A phenylalanine on a beta strand marks the binding site on this target, a DUF473 domain-containing protein from Methanococcaceae. The binder was a 115-residue nanobody. All structures and outcomes here were computed rather than measured, so every effect on binding should be read as a prediction.

Target sequence: MKALALTGVGPYAISEIVKNHVKTLSLKNICNLLALESSNVGDFLFITNVSKEDVISGTEGLIVQVKNISINNQNGYSRSCDEIESIVGKVQVELLGYASCSNVVETGLMDPSVVILKAKSVYEL

Starting nanobody: QVQLVESGGGLVQAGGSLRLSCAASGFSISDYNMAWYRQAPGKEREWVAAISDDGVIIKYADSVKGRFTISRDNAKNTVYLQMNSLKPEDTAVYYCYVLVEENYWGQGTQVTVSA

In silico complex, binder last:
Amino acid sequence: MKALALTGVGPYAISEIVKNHVKTLSLKNICNLLALESSNVGDFLFITNVSKEDVISGTEGLIVQVKNISINNQNGYSRSCDEIESIVGKVQVELLGYASCSNVVETGLMDPSVVILKAKSVYEL
Amino acid sequence: QVQLVESGGGLVQAGGSLRLSCAASGFSISDYNMAWYRQAPGKEREWVAAISDDGVIIKYADSVKGRFTISRDNAKNTVYLQMNSLKPEDTAVYYCYVLVEENYWGQGTQVTVSA
Repeated sequence: MKALALTGVGPYAISEIVKNHVKTLSLKNICNLLALESSNVGDFLFITNVSKEDVISGTEGLIVQVKNISINNQNGYSRSCDEIESIVGKVQVELLGYASCSNVVETGLMDPSVVILKAKSVYEL
Repeated sequence: QVQLVESGGGLVQAGGSLRLSCAASGFSISDYNMAWYRQAPGKEREWVAAISDDGVIIKYADSVKGRFTISRDNAKNTVYLQMNSLKPEDTAVYYCYVLVEENYWGQGTQVTVSA
């Protein structure tokens, strides 16, 4: 199963997804923001605490479904460089199950992370 | 040239059924997660159903759960949406979509459900 990956997600946030099955993540990492830019409500995502450069075959994580996305670019001020660092992507996810990475699809420098997954367990509909 | 072509839309009375088809060309759907979206006039496009490449993960929007069934036939390179117990609020243009890498959308097929 091919999916976009959210990488470097904190262990506490992951534990909250496992516990509550639904959570909204706040993401500022450029690679994760690119993944959100390429995602729609309904898409499947892989979530791991492992950083992008360390994702390999056997890396474990969550399969989730996107329930909501918003990317907030503060005010679009063209004359203030400090506004650039305030880009926050928010994604509401619902836990679908657990997977391991079987392969990482090499993408360009400015492309989101793409992984090939082997599902370990999947919740019913 | 990657193409998704939806068909099977039309006018139907409430409580009726339709089966939508999404024929893919220029690539094999066997390697991709596939989904259906819909857009009613003046509203944002909304997700309806999704199916993983191996068919293990199938999910529906709450508004269609129990009424719609997504399926795939990899041999025919086609994804289906069986729509039963149709309601006027299901009236929309229905789009097929490939979930990963490229934003490939079909041109859409109109579904109109009359009271």

Residues are numbered sequentially along each chain, not by an antibody scheme. That phenylalanine, target Phe44, began in contact with binder Asn33 in CDR1 and Ala50 and Ile57 in CDR2. The binder's framework residues Tyr37 and Trp47 and its CDR3 residue Tyr97 met the target's stretch from Asn40 to Gly42. Each variant was made from, and compared with, the best design so far, called the baseline.

## Variant 1: K59S/N103Q

K59S in CDR2 and N103Q in CDR3 were together predicted to boost binding. Binder Lys59 had rested against target Gln65 and Leu96; the shorter serine stayed beside Leu96 and hydrogen-bonded to Gln65. Binder Asn103 had only grazed target Ser38 and Asn40, whereas glutamine, one carbon longer, hydrogen-bonded to the Ser38 backbone and to Asn40. Both polar groups seemed better placed, though their contributions could not be separated. This variant became the baseline.

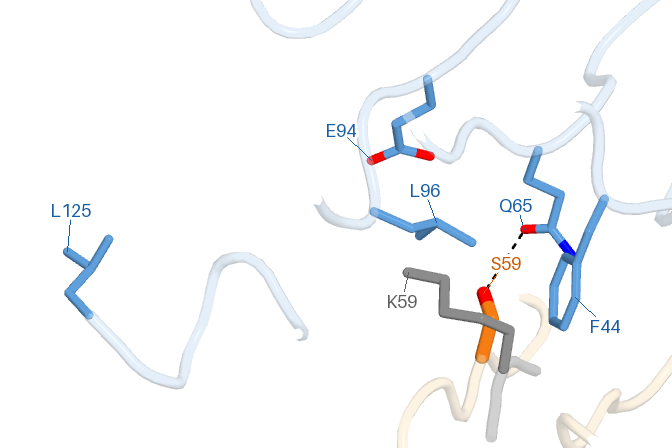
K59S near target Gln65 and Leu96, with the old side chain in gray, the new one in orange and target residues in blue. Here and below, any dashes link polar atoms that lie close in one sampled model; the text follows the consensus of the predictions, so the two can differ.

## Variant 2: Y32F/S59Q

With Y32F in CDR1 and S59Q in CDR2, the nanobody was less likely to bind, by the model. Binder residue 32 only brushed target Lys2, with or without its hydroxyl. Binder Gln59 lay against target Gln65 and Leu96 but lacked serine's hydrogen bond to Gln65. That loss was a plausible cause, although Y32F may have contributed. The baseline stayed.

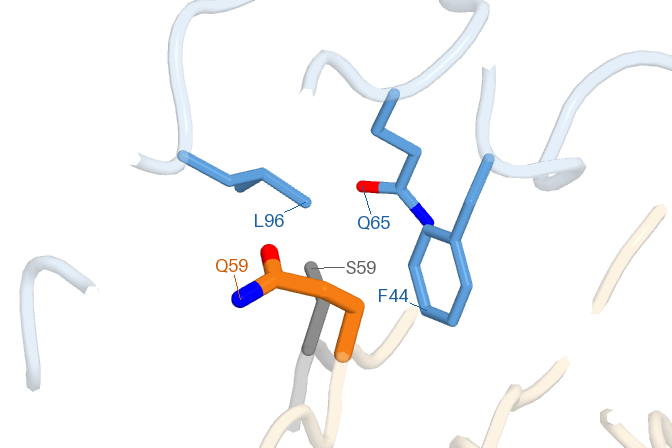
S59Q beside target Phe44, Gln65 and Leu96.

## Variant 3: N33V

N33V in CDR1 was predicted to boost binding greatly. In the baseline, binder Asn33 touched target Phe44 and hydrogen-bonded to the backbone of target Lys2. Valine gave up that bond and nestled against both Met1 and Phe44 of the target, while binder Asp31 gained a backbone-to-backbone hydrogen bond with Lys2. A small hydrophobic group probably suited the methionine and the aromatic ring better than an amide, which is costly to strip of water. Val33 was carried forward.

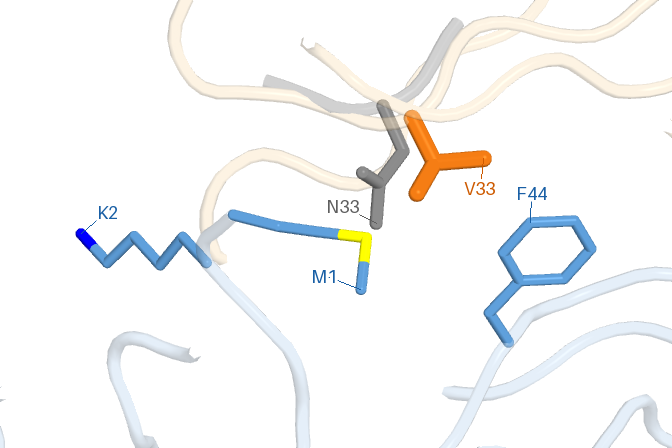
N33V with target Met1, Lys2 and Phe44.

## Variant 4: D31N

The CDR1 replacement D31N left predicted binding essentially unchanged. Binder residue 31 held target Lys2 through main-chain atoms, which asparagine supplied just as aspartate had, so the negative charge appeared dispensable. Elsewhere, target Asn40 traded its hydrogen bond with binder Gln103 for one with binder Tyr37. The baseline kept Asp31.

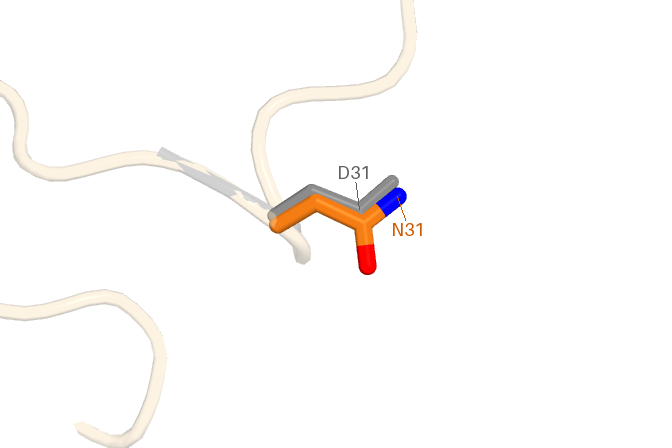
D31N, with no target residue close enough to be drawn.

## Variant 5: A50M

A50M in CDR2 made the nanobody far less likely to bind, by the model. Binder Ala50 had set its methyl group against target Phe44. With methionine there, no reliable complex emerged, so new contacts could not be read. Methionine often pairs well with aromatic rings, which suggested that the difficulty was lack of room. Ala50 was retained.

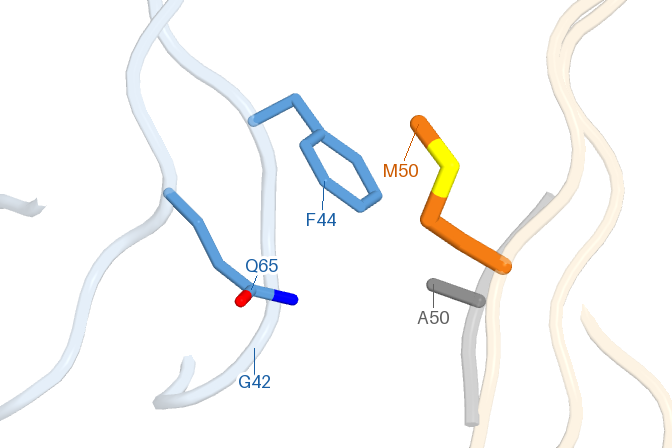
A50M near target Gly42, Phe44 and Gln65.

## Variant 6: D31E/Y97Q

Combining D31E in CDR1 with Y97Q in CDR3 was predicted to diminish binding sharply. Binder Asp31 had made the backbone bond to target Lys2, and binder Tyr97 had both leaned on and hydrogen-bonded to target Asp43. The variant could not be placed on the target with confidence. Glutamine may have lacked tyrosine's reach and broad face, but D31E could also have been responsible. Neither replacement was kept.

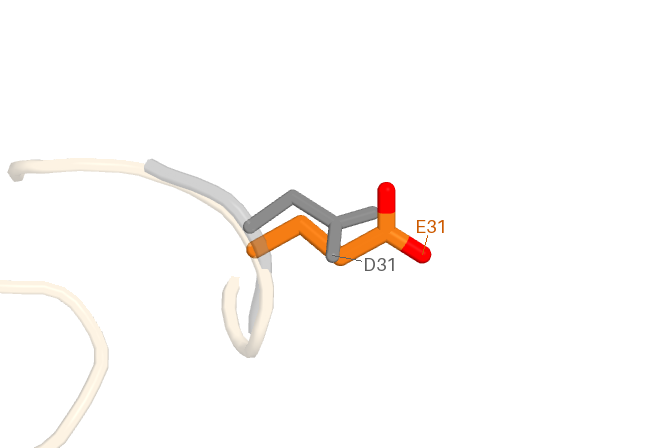
D31E, which has no target residue near enough to show.

## Variant 7: Q103K

After Q103K in CDR3, the nanobody was about as likely to bind as the baseline, by the model. Binder Gln103 had hydrogen-bonded to the target's Ser38 backbone and Asn40. Lysine kept a bond to Asn40 and lost the one to Ser38, but stretched along target Ser38, Ser39 and Asn40. The added surface contact may have offset the loss. Gln103 stayed.

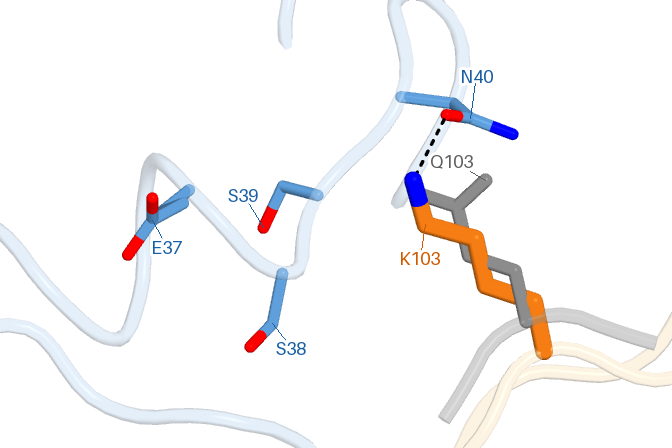
Q103K alongside target Glu37, Ser38, Ser39 and Asn40.

## Variant 8: V33N/E101D

A large drop in predicted binding followed V33N in CDR1 and E101D in CDR3. Restoring binder Asn33 recovered its hydrogen bond to the target Lys2 backbone, but forfeited valine's contact with target Met1 and the backbone bond from binder Asp31. Binder Glu101 had only skimmed Lys2, and aspartate made no lasting contact. Since this reversed variant 3, losing valine was the likelier cause. The baseline was unchanged.

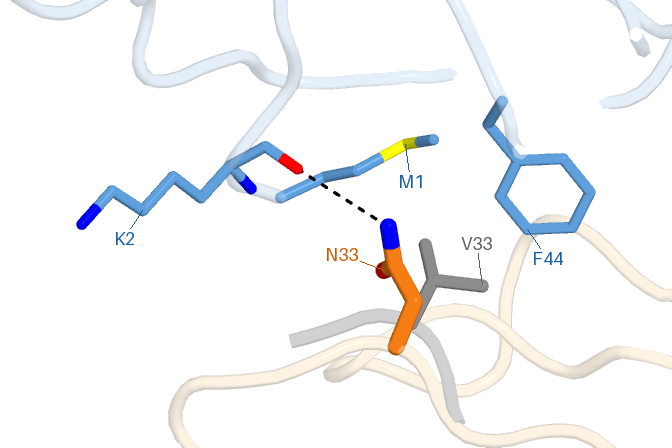
V33N next to target Met1, Lys2 and Phe44.

## Variant 9: S59G/L99V

S59G in CDR2 with L99V in CDR3 was predicted to diminish binding greatly. Binder Ser59 had touched target Phe44 and hydrogen-bonded to Gln65, and binder Leu99 had reached target Leu4. Glycine has no hydroxyl to offer and valine is shorter than leucine, so both regions may have lost their hold, but the modeled complex was too uncertain to tell. Both replacements were dropped.

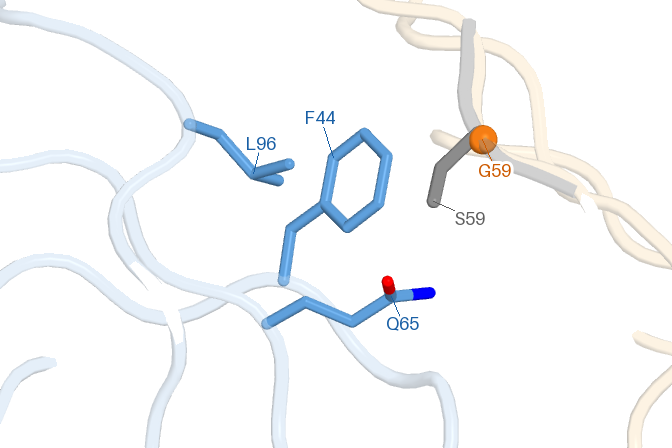
S59G near target Phe44, Gln65 and Leu96, with the variant laid onto the earlier design's pose.

## Variant 10: V33I/I57W

The nanobody carrying V33I in CDR1 and I57W in CDR2 was much less likely to bind, by the model. Binder Ile33 met target Met1 and Phe44, as valine had. Binder Trp57 kept isoleucine's contacts with target Phe44, Ile63 and Leu96, lost Val122, and added Met1 and Gly97. These contacts did not explain so large a decline, though extra bulk around Phe44 may have fitted poorly. The baseline stood.

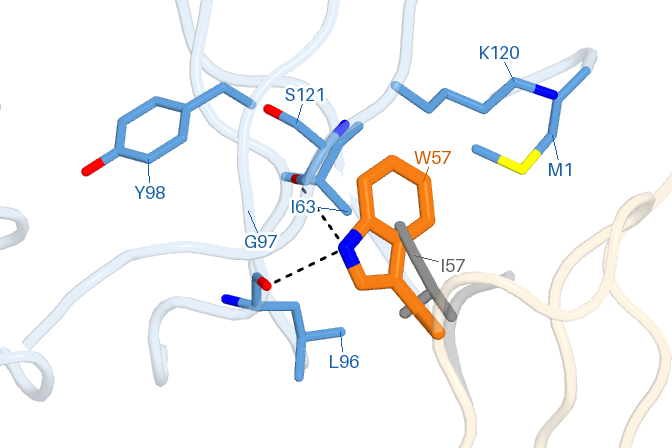
I57W among target residues including Met1, Ile63, Leu96 and Gly97.

## Variant 11: D31V/Y32K

The adjacent CDR1 replacements D31V/Y32K were predicted to diminish binding severely. Binder Asp31 and Tyr32 had both engaged target Lys2, through a backbone bond and side-chain contact respectively. The variant gave no dependable binding arrangement. Removing a negative charge and adding a positive one beside a target lysine may have caused repulsion, or valine may have reshaped the loop. Neither was carried forward.

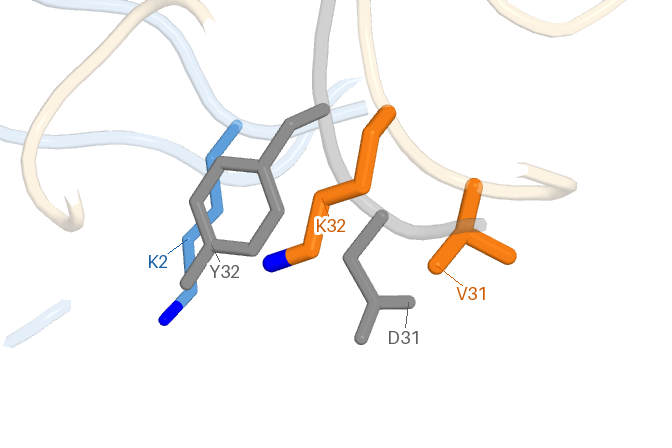
D31V and Y32K beside target Lys2.

## Variant 12: S52L/L99S

With S52L in CDR2 and L99S in CDR3, modeled binding fell steeply. Binder Ser52 had sat at the fringe of target Met1 and Phe44, while binder Leu99 touched target Leu4. The model found no convincing placement for the variant. Leucine could have crowded the first site, and serine could have fallen short of Leu4 at the second. The baseline remained.

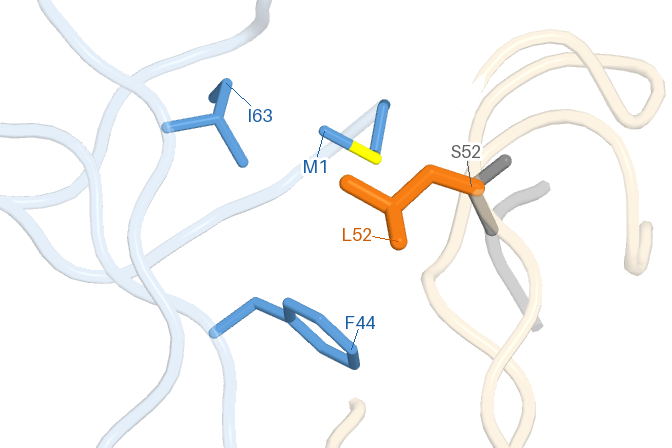
S52L near target Met1, Phe44 and Ile63.

## Variant 13: Y32R/D53A

Y32R in CDR1 and D53A in CDR2 left the nanobody far less likely to bind, by the model. Binder Tyr32 had lain against target Lys2, and binder Asp53 had touched target Met1 and hydrogen-bonded to its backbone. No trustworthy complex was obtained. As in variant 11, a positive charge was introduced near Lys2, and alanine also removed a side chain able to accept hydrogen bonds; either could have mattered. Both were discarded.

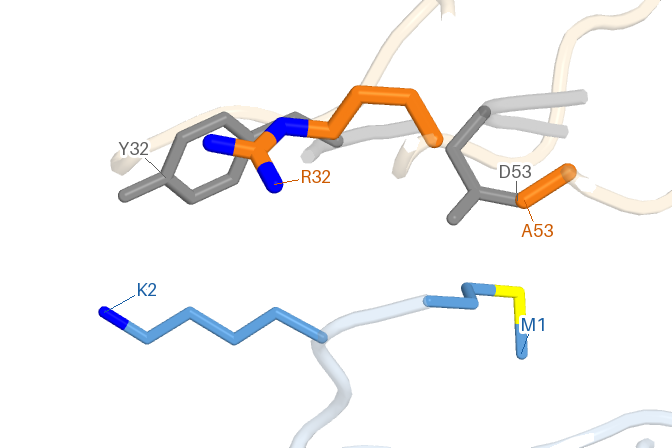
D53A and Y32R with target Met1 and Lys2.

## Variant 14: V33I/Q103L

Pairing V33I in CDR1 with Q103L in CDR3 was predicted to diminish binding substantially. Binder Val33 had fitted against target Met1 and Phe44, and binder Gln103 had hydrogen-bonded to target Ser38 and Asn40, which a leucine side chain cannot do. The variant's position on the target was unresolved. Ile33 had now appeared in two poor variants, hinting at a size limit, but never alone. The baseline was kept.

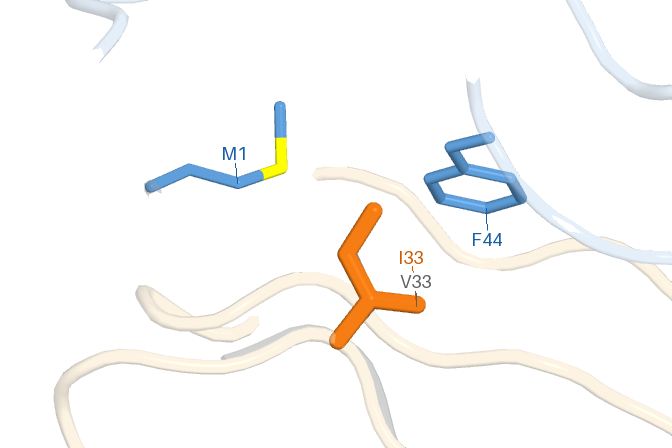
V33I beside target Met1 and Phe44, with the variant superimposed on the earlier design's pose.

## Variant 15: V56G/L99H

With V56G in CDR2 and L99H in CDR3, the nanobody was more likely to bind, by the model. Binder Val56 had touched target Val122, whereas glycine only grazed target Ser121 and Glu124. Binder His99 kept leucine's contact with target Leu4, added Ser38 and Ser39, and hydrogen-bonded to the Ser38 backbone and to Asp43. A ring with polar nitrogens plausibly suited this meeting of hydrophobic and polar surface, although the glycine may also have helped. This variant became the baseline.

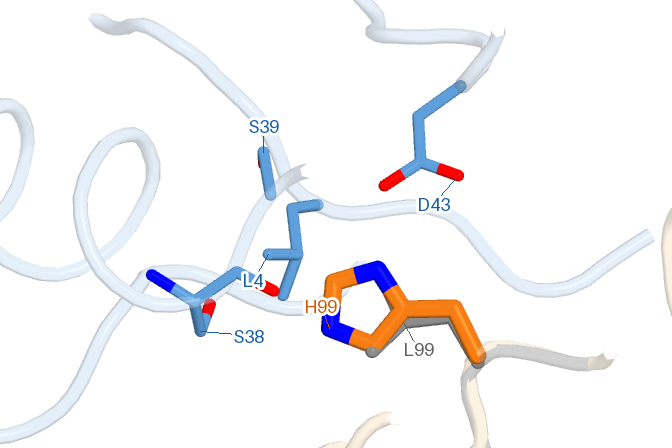
L99H among target Leu4, Ser38, Ser39 and Asp43.

## Variant 16: D31N/D53E

D31N in CDR1 together with D53E in CDR2 was predicted to diminish binding. Binder Asn31 kept the backbone bond to target Lys2, and binder Glu53 kept aspartate's contact and hydrogen bond with target Met1. Binder Glu101 even gained a salt bridge to Lys2, so the contacts did not account for the decline. Because D31N had been neutral on an earlier baseline, suspicion fell on the longer Glu53. Neither replacement was adopted.

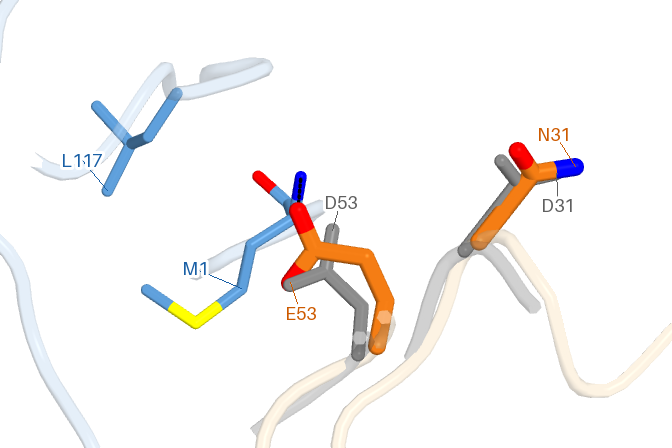
D53E and D31N, shown with target Met1 and Leu117.

## What the target wants from a binder

The best design was variant 15, which carried N33V/V56G/K59S/L99H/N103Q. Its interface was modeled with confidence, and it was far more likely to bind than the starting nanobody, by the model.

Final nanobody: QVQLVESGGGLVQAGGSLRLSCAASGFSISDYVMAWYRQAPGKEREWVAAISDDGGIISYADSVKGRFTISRDNAKNTVYLQMNSLKPEDTAVYYCYVHVEEQYWGQGTQVTVSA

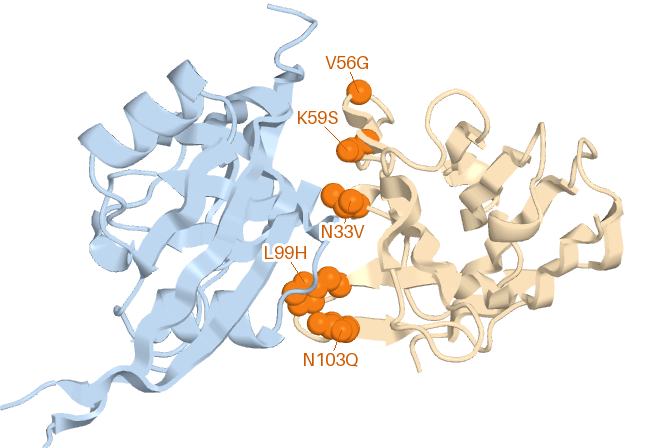
The final complex, with the target in pale blue, the binder in pale orange and side chains that differ from the start as orange spheres.

Around target Phe44, the predictions favored compact hydrophobic side chains: binder Val33, Ala50 and Ile57. Valine at 33 was the clearest single gain. At the target's N-terminus, they favored a backbone bond from binder Asp31 (or asparagine) to Lys2, Tyr32 against that lysine, and Asp53 bonded to Met1.

Along the polar parts of the site, they favored hydrogen-bonding groups of suitable length. Binder Ser59 served target Gln65, Tyr97 and His99 served target Asp43, and His99 and Gln103 met the target Ser38 backbone, with lysine also tolerated at 103. Binder framework residues Tyr37 and Trp47, never varied, held the target's Val41 backbone and its Gly42 and Gln65, respectively.

The predictions argued against methionine at binder position 50 and asparagine at 33. Less certainly, since these replacements came in pairs, they disfavored other added bulk near target Phe44, positive charge at binder position 32, shorter side chains at 99, and the loss of hydrogen-bonding groups at 53, 59, 97 or 103.